# A helical minibinder against a colicin D domain-containing protein

We began with a minibinder of 66 residues, two helices joined by a loop, modelled with both helices lying against its target, a colicin D domain-containing protein from Gammaproteobacteria.

The target sequence was: MLSSPLDSGIFTRKQLLKKYQSHADDFGFAGRNANNTTLAEFRDKILEHLGSPSTIEKGVYHRYKGSKVFYNPDNNIVVVLKEDGMFLSGWYLEPGSKQEKTILRMRCFK

The starting binder was: SREERLERLRRRIRKIIRFYRRQIREVLERAEESGGRSAAETAREIRALIRIMINRIIQAIREALN

Computed backbone of the complex, before any changes:
Amino acid sequence: MLSSPLDSGIFTRKQLLKKYQSHADDFGFAGRNANNTTLAEFRDKILEHLGSPSTIEKGVYHRYKGSKVFYNPDNNIVVVLKEDGMFLSGWYLEPGSKQEKTILRMRCFK
Amino acid sequence: SREERLERLRRRIRKIIRFYRRQIREVLERAEESGGRSAAETAREIRALIRIMINRIIQAIREALN
């Protein structure tokens, strides 16, 4: 069985591609086609976000029991990991939106 | 009590460390399975996981002092 070099303990190539196509502009990839190079750069931006000292763990995302929201107030971007630690998604929170208000009110509890 | 809060913090830190040790193991296992993954890419992902773990521990300490 063949697997992608982009598959890891946190990422699958399939999920990176899916979320690149919907959200990569928010991470600075506007106008760049999805391929193994840009997907690896997207992955690296997500890891940079997760490792940033400014990033705050928030609560659970919607119906994804056990998930973790990682919010960075410096750029208003969120990244979500599933309960098992795998990457789910990430995007920019539009200022003033209902979603931004929901995220800002979340607390990391237990 | 203060001792109860410190013990809760210690337990939370242990859970964080256990979680990220597991993620590092997953990265290593998947790197062996993929065959095309370079040692440098694997090392970079492991370093990122360590940074995430440290930030999570710092956050937990800050919250316990709040």
């Amino acid at each position: 069985m063949l697997s992608s070099p982009l598959d890891s303990g946190i990422f699958t190539r399939k999920q990176l591609l899916k979320k690149y196509q919907s959200h990569a502009d928010d991470f600075g990839f506007a106008g760049r086609n999805a391929n193994n190079t840009t997907l690896a750069e997207f992955r690296d931006k997500i890891l940079e976000h997760l490792g940033s000292p400014s990033t705050i763990e928030k609560g659970v995302y919607h119906r994804y029991k056990g998930s973790k929201v990682f919010y960075n107030p410096d750029n208003n971007i969120v990244v979500v990991l599933k309960e098992d630690g795998m990457f789910l998604s990430g995007w920019y929170l539009e200022p003033g939106s209902k979603q931004e208000k929901t995220i800002l009110r979340m607390r990391c509890f237990k | 009590s203060r001792e109860e809060r410190l013990e809760r913090l210690r337990r939370r830190i242990r859970k964080i460390i256990r979680f990220y040790r597991r993620q590092i193991r997953e990265v290593l296992e998947r790197a062996e399975e993929s065959g095309g993954r370079s040692a440098a890419e694997t090392a970079r992902e492991i370093r990122a996981l360590i940074r995430i773990m440290i930030n999570r521990i710092i956050q937990a300490i800050r919250e316990a002092l709040n």

The binder's first helix lay against the target's loops around Ser8 and Asp84. The second ran past the target's Ile10, Leu47 and Leu50 and reached the strand carrying Glu57.

Every structure here was computed, and so was every verdict on whether binding rose, fell or held steady. Each candidate was compared with the parent sequence, meaning the best design up to that point, and all mutations were in the binder.

## The second helix and the connecting loop

We started with arginine 56 to glutamine. The arginine had rested against the target's Glu57 and formed a salt bridge with it. Predicted affinity increased, and this became the parent sequence. Gln56 lay against the target's Phe70, while the binder's Val27 picked up the target's Ile10. The gain may have come from that packing, which in this setting apparently outweighed an exposed charge pair.

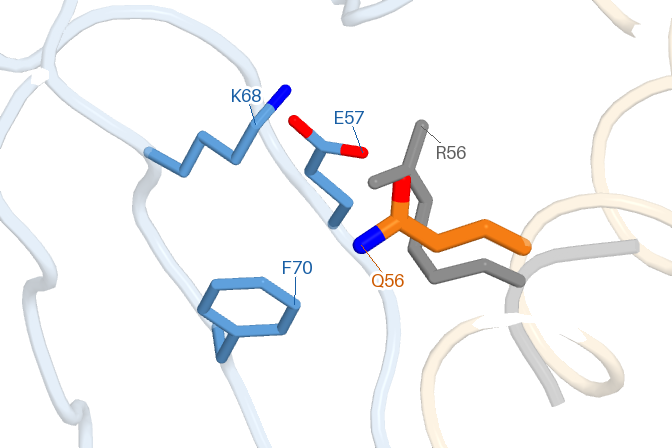
Arginine 56 to glutamine beside the target's Glu57, Lys68 and Phe70, with the old side chain in gray, the new one in orange and target residues in blue. These views use one predicted model apiece and draw its polar contacts as dashes; only those that persist from model to model count as bonds in the text.

Next came glycine 35 to serine, at a loop position with no lasting target contact. By the model, this candidate was more likely to bind, and we kept it. The backbone of Ser35 hydrogen-bonded to the target's Ser3, although the binder's Arg37 came away from the target's Ser8. Replacing a flexible glycine may have steadied the loop.

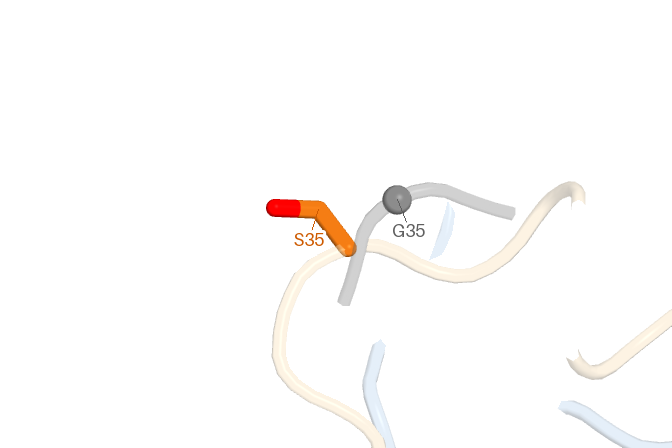
Glycine 35 to serine, with no target residue near enough to be drawn.

Then we had glutamate 45 to phenylalanine. The glutamate had hydrogen-bonded to the target's Ser8 and nestled against Ile10, Phe11 and Leu47. This mutation was expected to hurt badly, and it was dropped. The binder shifted, leaving the ring against the target's Ser8 and Leu47, while its own Gln23 and Val27 lost contacts. Glutamate offers both a carbon stem for packing and a polar tip, and a bulky ring probably could not fill both roles.

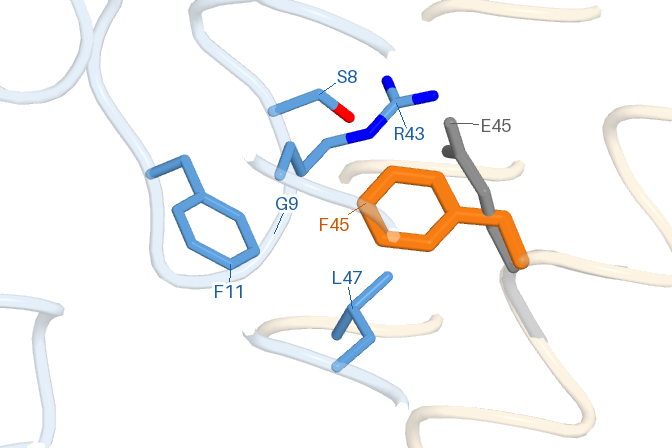
Glutamate 45 to phenylalanine near the target's Ser8, Phe11 and Leu47, with the old binder laid onto the new pose.

Another candidate changed glutamine 56 to glutamate. In the parent sequence, that glutamine was now hydrogen-bonding to the target's Glu57. Predicted affinity fell sharply, so glutamine stayed. The model could not place this binder with confidence. The likely cause was charge, since a neutral hydrogen-bond donor had become an acid facing another acid.

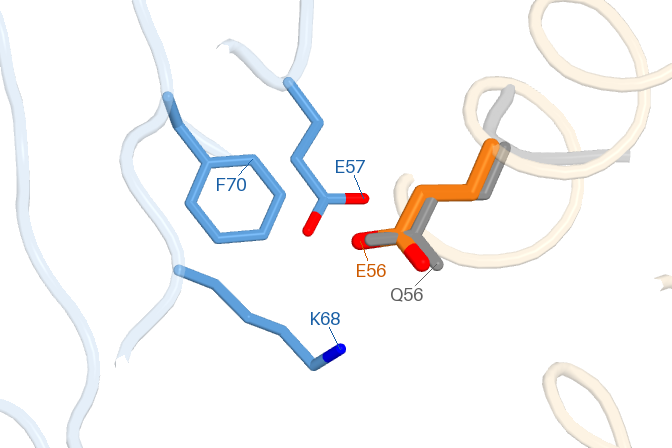
Glutamine 56 to glutamate, laid onto the earlier pose beside the target's Glu57, Lys68 and Phe70.

Back in the loop, we tried serine 34 to leucine. The serine had only brushed the target's Ser3, Ser4 and Asp7. The model made this candidate less likely to bind, and we set it aside. Leu34 did settle against the target's Asp7, but a greasy side chain presumably gained little from such a polar surface.

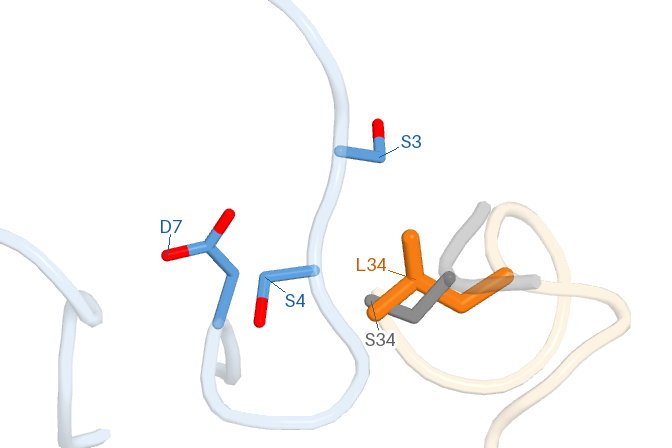
Serine 34 to leucine near the target's Ser3, Ser4 and Asp7.

## Along both helices

On the first helix came glutamine 23 to leucine. The glutamine had hydrogen-bonded to the backbone of the target's Asp84 and leaned on Gly85. The mutation was expected to help, and it entered the parent sequence. Leu23 packed against the target's Ile10 and Gly85, and the binder's Arg22 took over the bond to Asp84, though its Val27 lost Ile10. Leucine plausibly added nonpolar cover while a neighbor satisfied the backbone.

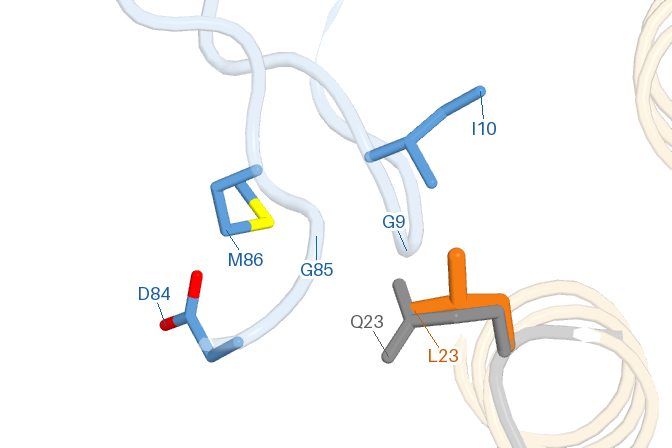
Glutamine 23 to leucine among the target's Ile10, Asp84 and Gly85.

The next mutation was arginine 37 to glutamine. This loop arginine had bonded to the backbone of the target's Pro5 while sitting near the like-charged Arg43. Binding became much less likely, by the model, and the arginine remained. Gln37 hydrogen-bonded to the target's Ser8, but the binder's Glu45 and Leu49 both lost Ile10. In this background, loosened packing may have cost more than any relief from repulsion.

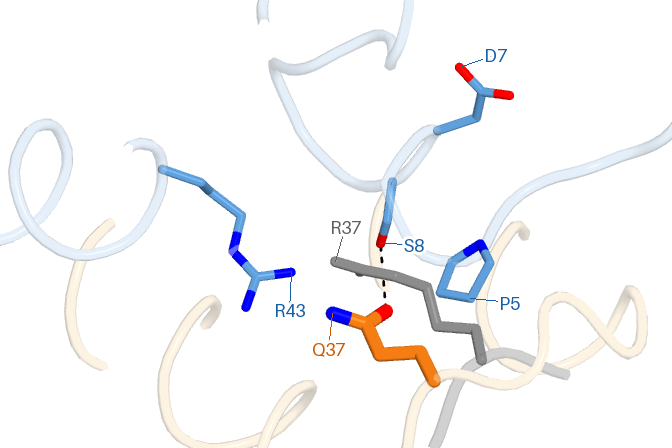
Arginine 37 to glutamine near the target's Pro5, Ser8 and Arg43.

We turned to glutamine 59 to threonine. The glutamine had touched the target's Ile56 and hydrogen-bonded to the backbone of Glu57. A steep drop in predicted affinity followed, and we discarded the candidate. No reliable pose emerged. Threonine was probably too short to reach the strand, and its branched side chain is also less suited to a helix.

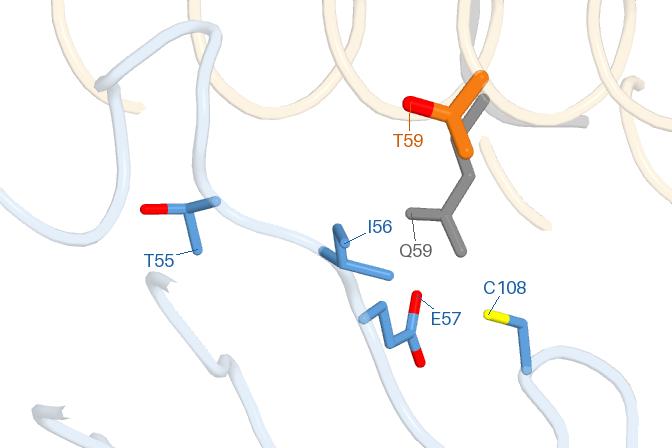
Glutamine 59 to threonine beside the target's Ile56 and Glu57.

One candidate combined isoleucine 52 to valine, isoleucine 58 to arginine and asparagine 66 to glutamine. Ile52 had rested on the target's Leu50, and the other two had no steady partner. Together they raised predicted affinity, and all were carried forward. Val52 touched the target's Leu50 and Phe70, while Arg58 and Gln66 stayed clear. The binder's Glu45 gained packing with the target's Phe11 and Leu47, and its Arg44 formed a salt bridge with the target's Asp44. The smaller valine may have let the helix seat better, but no mutation here was tested alone.

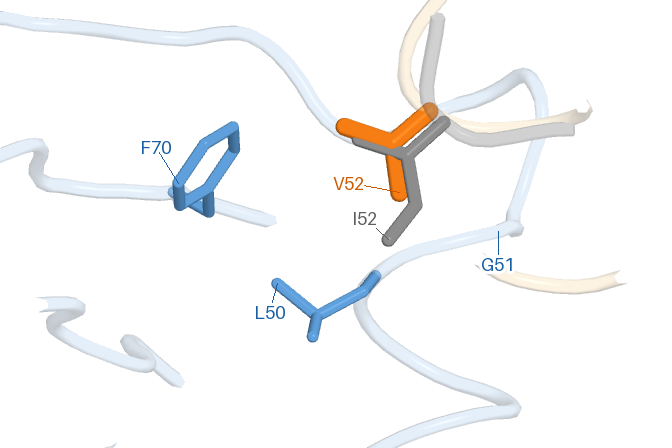
Isoleucine 52 to valine beside the target's Leu50, Gly51 and Phe70.

Then came valine 27 to alanine, where the valine had lain on the target's Gly9. The model expected this to hurt greatly, so valine stayed. Alanine hardly reached Gly9. The binder's Arg30 gained a bond to that glycine's backbone, but its Glu45 lost the target's Ile10 and Phe11, and its Leu49 lost Ile10. Valine's bulk seemed to support the packing of both helices around this target loop.

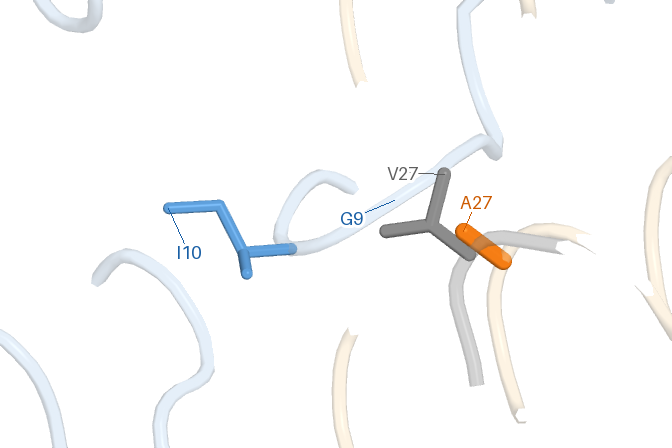
Valine 27 to alanine next to the target's Gly9 and Ile10.

## The charged and polar edges

We next combined arginine 37 to glutamine, arginine 44 to leucine and glutamine 56 to arginine. Arg37 had bonded to the backbone of the target's Pro5. Arg44 had touched the target's Leu47 and paired with Asp44, and both arginines sat near the target's Arg43. Gln56 had rested on the target's Phe70. This candidate was more likely to bind, by the model, and became the parent sequence.

Gln37 now lay on the target's Ser8 and bonded to the backbone of Gly9, while Leu44 made no steady contact. Arg56 recovered its salt bridge to the target's Glu57 and also touched Cys108. The binder's Tyr20 and Arg30 gained hydrogen bonds, while its Arg22 and Asn55 gave some up. Removing both positive charges near the target's Arg43 may have helped, but the credit belonged to the set. Glutamine 37 alone had fared badly, and glutamine had earlier beaten arginine at 56, so these preferences evidently depended on context.

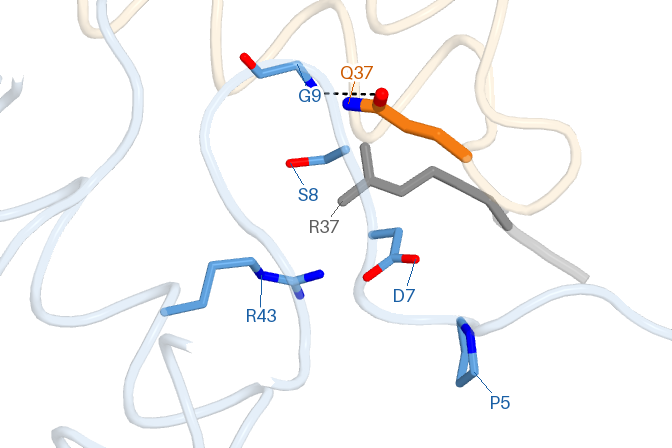
Arginine 37 to glutamine near the target's Pro5, Ser8, Gly9 and Arg43.

Another combination was arginine 30 to glutamine, serine 34 to tyrosine and arginine 56 to asparagine. Arg30 had bonded to the backbones of the target's Gly9 and Asp84 and leaned on Met86. Ser34 had grazed the target's Asp7 and Ser8, and Arg56 had engaged Glu57 and Cys108. Predicted affinity decreased greatly, and none was kept. There was no trustworthy pose to inspect. Shortening both arginines could have removed anchors, though the tyrosine might also have contributed.

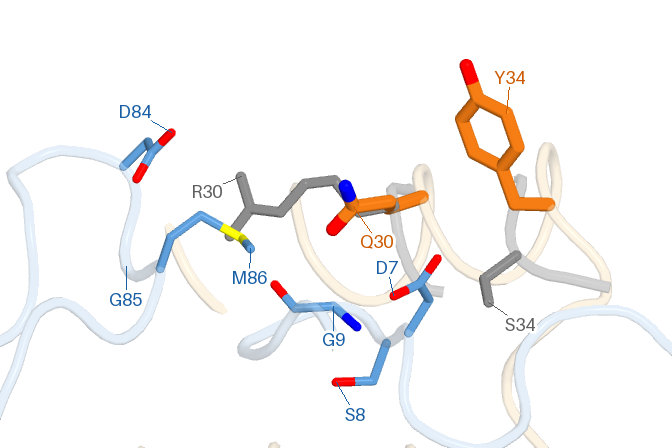
Arginine 30 to glutamine and serine 34 to tyrosine, laid onto the earlier pose near the target's Asp7, Gly9 and Asp84.

We then tried asparagine 55 to isoleucine. The asparagine had hydrogen-bonded to the backbone of the target's Ser52. The candidate was far less likely to bind, by the model, and was rejected. Its placement was uncertain, but isoleucine cannot hydrogen-bond through its side chain and probably left that backbone unsatisfied.

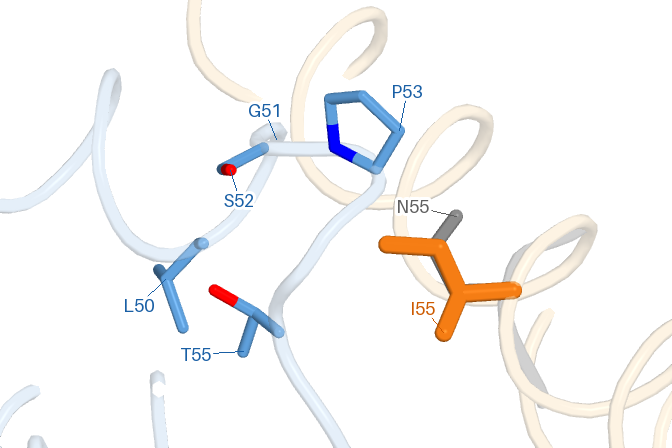
Asparagine 55 to isoleucine, laid onto the earlier pose beside the target's Gly51, Ser52 and Pro53.

Glutamine 59 to threonine came up again on this newer parent sequence, where the glutamine still bonded to the backbone of the target's Glu57. It was expected to hurt severely here too, and we kept glutamine. Once more the model found no convincing pose, which strengthened the case that this position needed a long polar side chain.

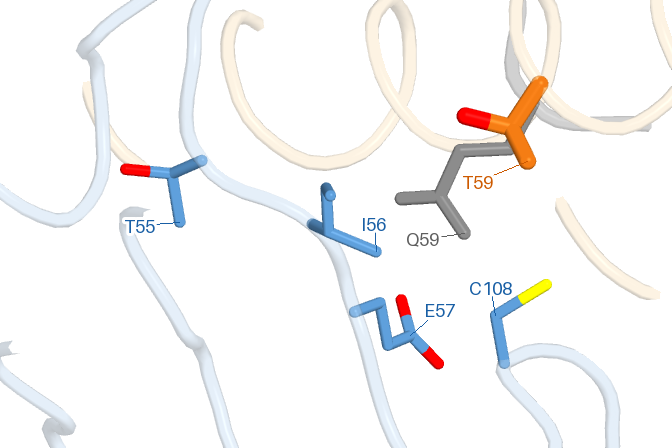
Glutamine 59 to threonine, laid onto the earlier pose near the target's Ile56, Glu57 and Cys108.

A further candidate joined arginine 30 to glutamine, serine 34 to glycine and glutamine 59 to threonine. The original residues had, respectively, bridged the target's Gly9 and Asp84, skimmed Asp7 and Ser8, and held the Glu57 backbone. Predicted affinity plunged, and the parent sequence stood. No dependable pose was found. Threonine 59 had done comparable damage alone, so we learned little about the other mutations.

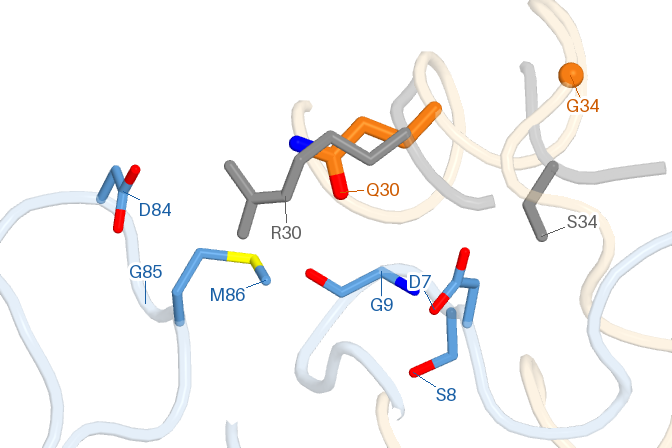
Arginine 30 to glutamine and serine 34 to glycine, laid onto the earlier pose near the target's Ser8, Gly9 and Asp84.

Then we had serine 34 to lysine, serine 35 to glutamine and glutamine 59 to glycine. Ser34 had lightly touched the target's Asp7 and Ser8, Ser35 had hydrogen-bonded to Ser3, and Gln59 to the Glu57 backbone. The model judged this set much less likely to bind, and we dropped it. Lys34 packed against the target's Asp7 and Ser8, Gln35 scarcely met Ser3, and Gly59 had no steady partner. The binder's Glu45 and Arg56 gained bonds to the target's backbone, but its Ala48 lost the target's Leu47. Losing Gln59 was a plausible cause, though this candidate did not isolate it.

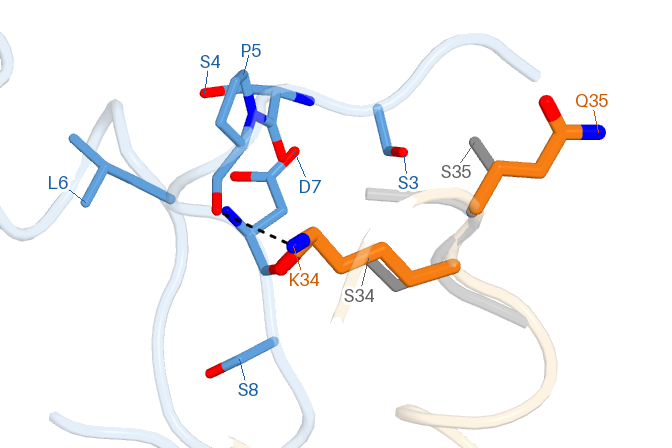
Serine 34 to lysine and serine 35 to glutamine along the target's residues Ser3 to Ser8.

We also tried serine 35 to asparagine, replacing the side chain that bonded to the target's Ser3. Predicted affinity was essentially unchanged, and serine stayed. Asn35 only grazed Ser3, and the binder's Gln37 lost its bond to the target's Gly9. Those bonds thus seemed dispensable, and serine's earlier advantage over glycine may have owed more to loop shape.

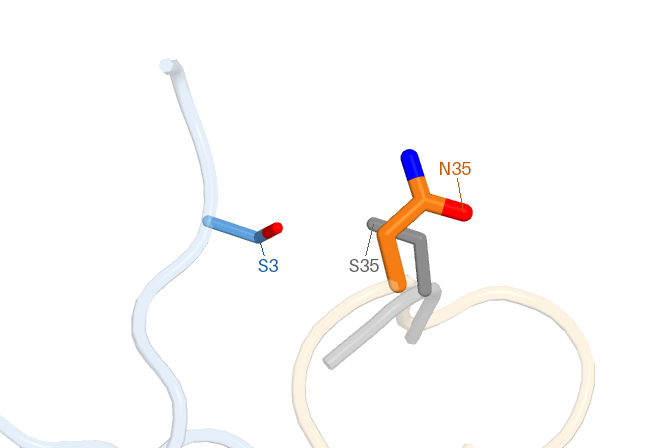
Serine 35 to asparagine beside the target's Ser3.

## The whole interface

The best design overall was the candidate that combined Gln37, Leu44 and the restored Arg56. It also carried Leu23, Ser35, Val52, Arg58 and Gln66. By the model it was far more likely to bind than the starting design, and its interface was confidently predicted.

Its sequence was: SREERLERLRRRIRKIIRFYRRLIREVLERAEESSGQSAAETALEIRALIRVMINRIRQAIREALQ

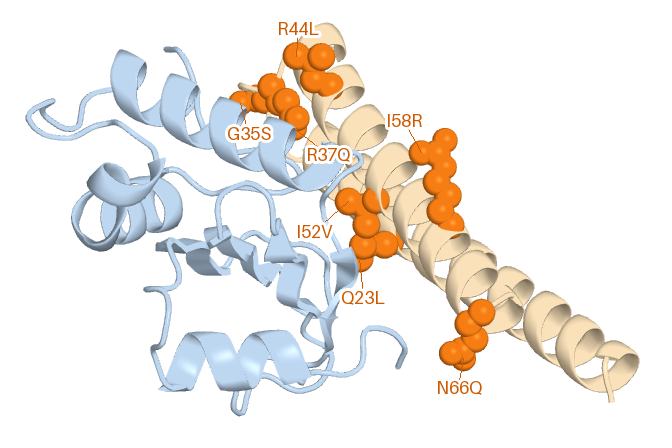
The final complex, with the target in pale blue, the binder in pale orange and side chains that differ from the start as orange spheres.

So what did this target want? The predictions favored a compact nonpolar center, with the binder's Leu23, Val27 and Leu49 around the target's Gly9 and Ile10, and its Ala48 and Val52 against the target's Leu47, Leu50 and Phe70. Within that center, binder position 45 suited glutamate, which could both pack and hydrogen-bond.

Around it, the predictions favored polar side chains that reached the target's backbone: Asn55 to Ser52, Gln59 to Glu57 and, less certainly because it was never changed alone, Arg30 to Gly9 and Asp84. Binder position 56 suited glutamine or arginine, depending on context. Less positive charge near the target's Arg43 was favored only as part of a combination.

The changes to avoid, by the model, were an acid at binder position 56, a bulky ring at 45, a leucine at 34, a shrunken side chain at 27, and the loss of hydrogen-bonding reach at 55 or 59.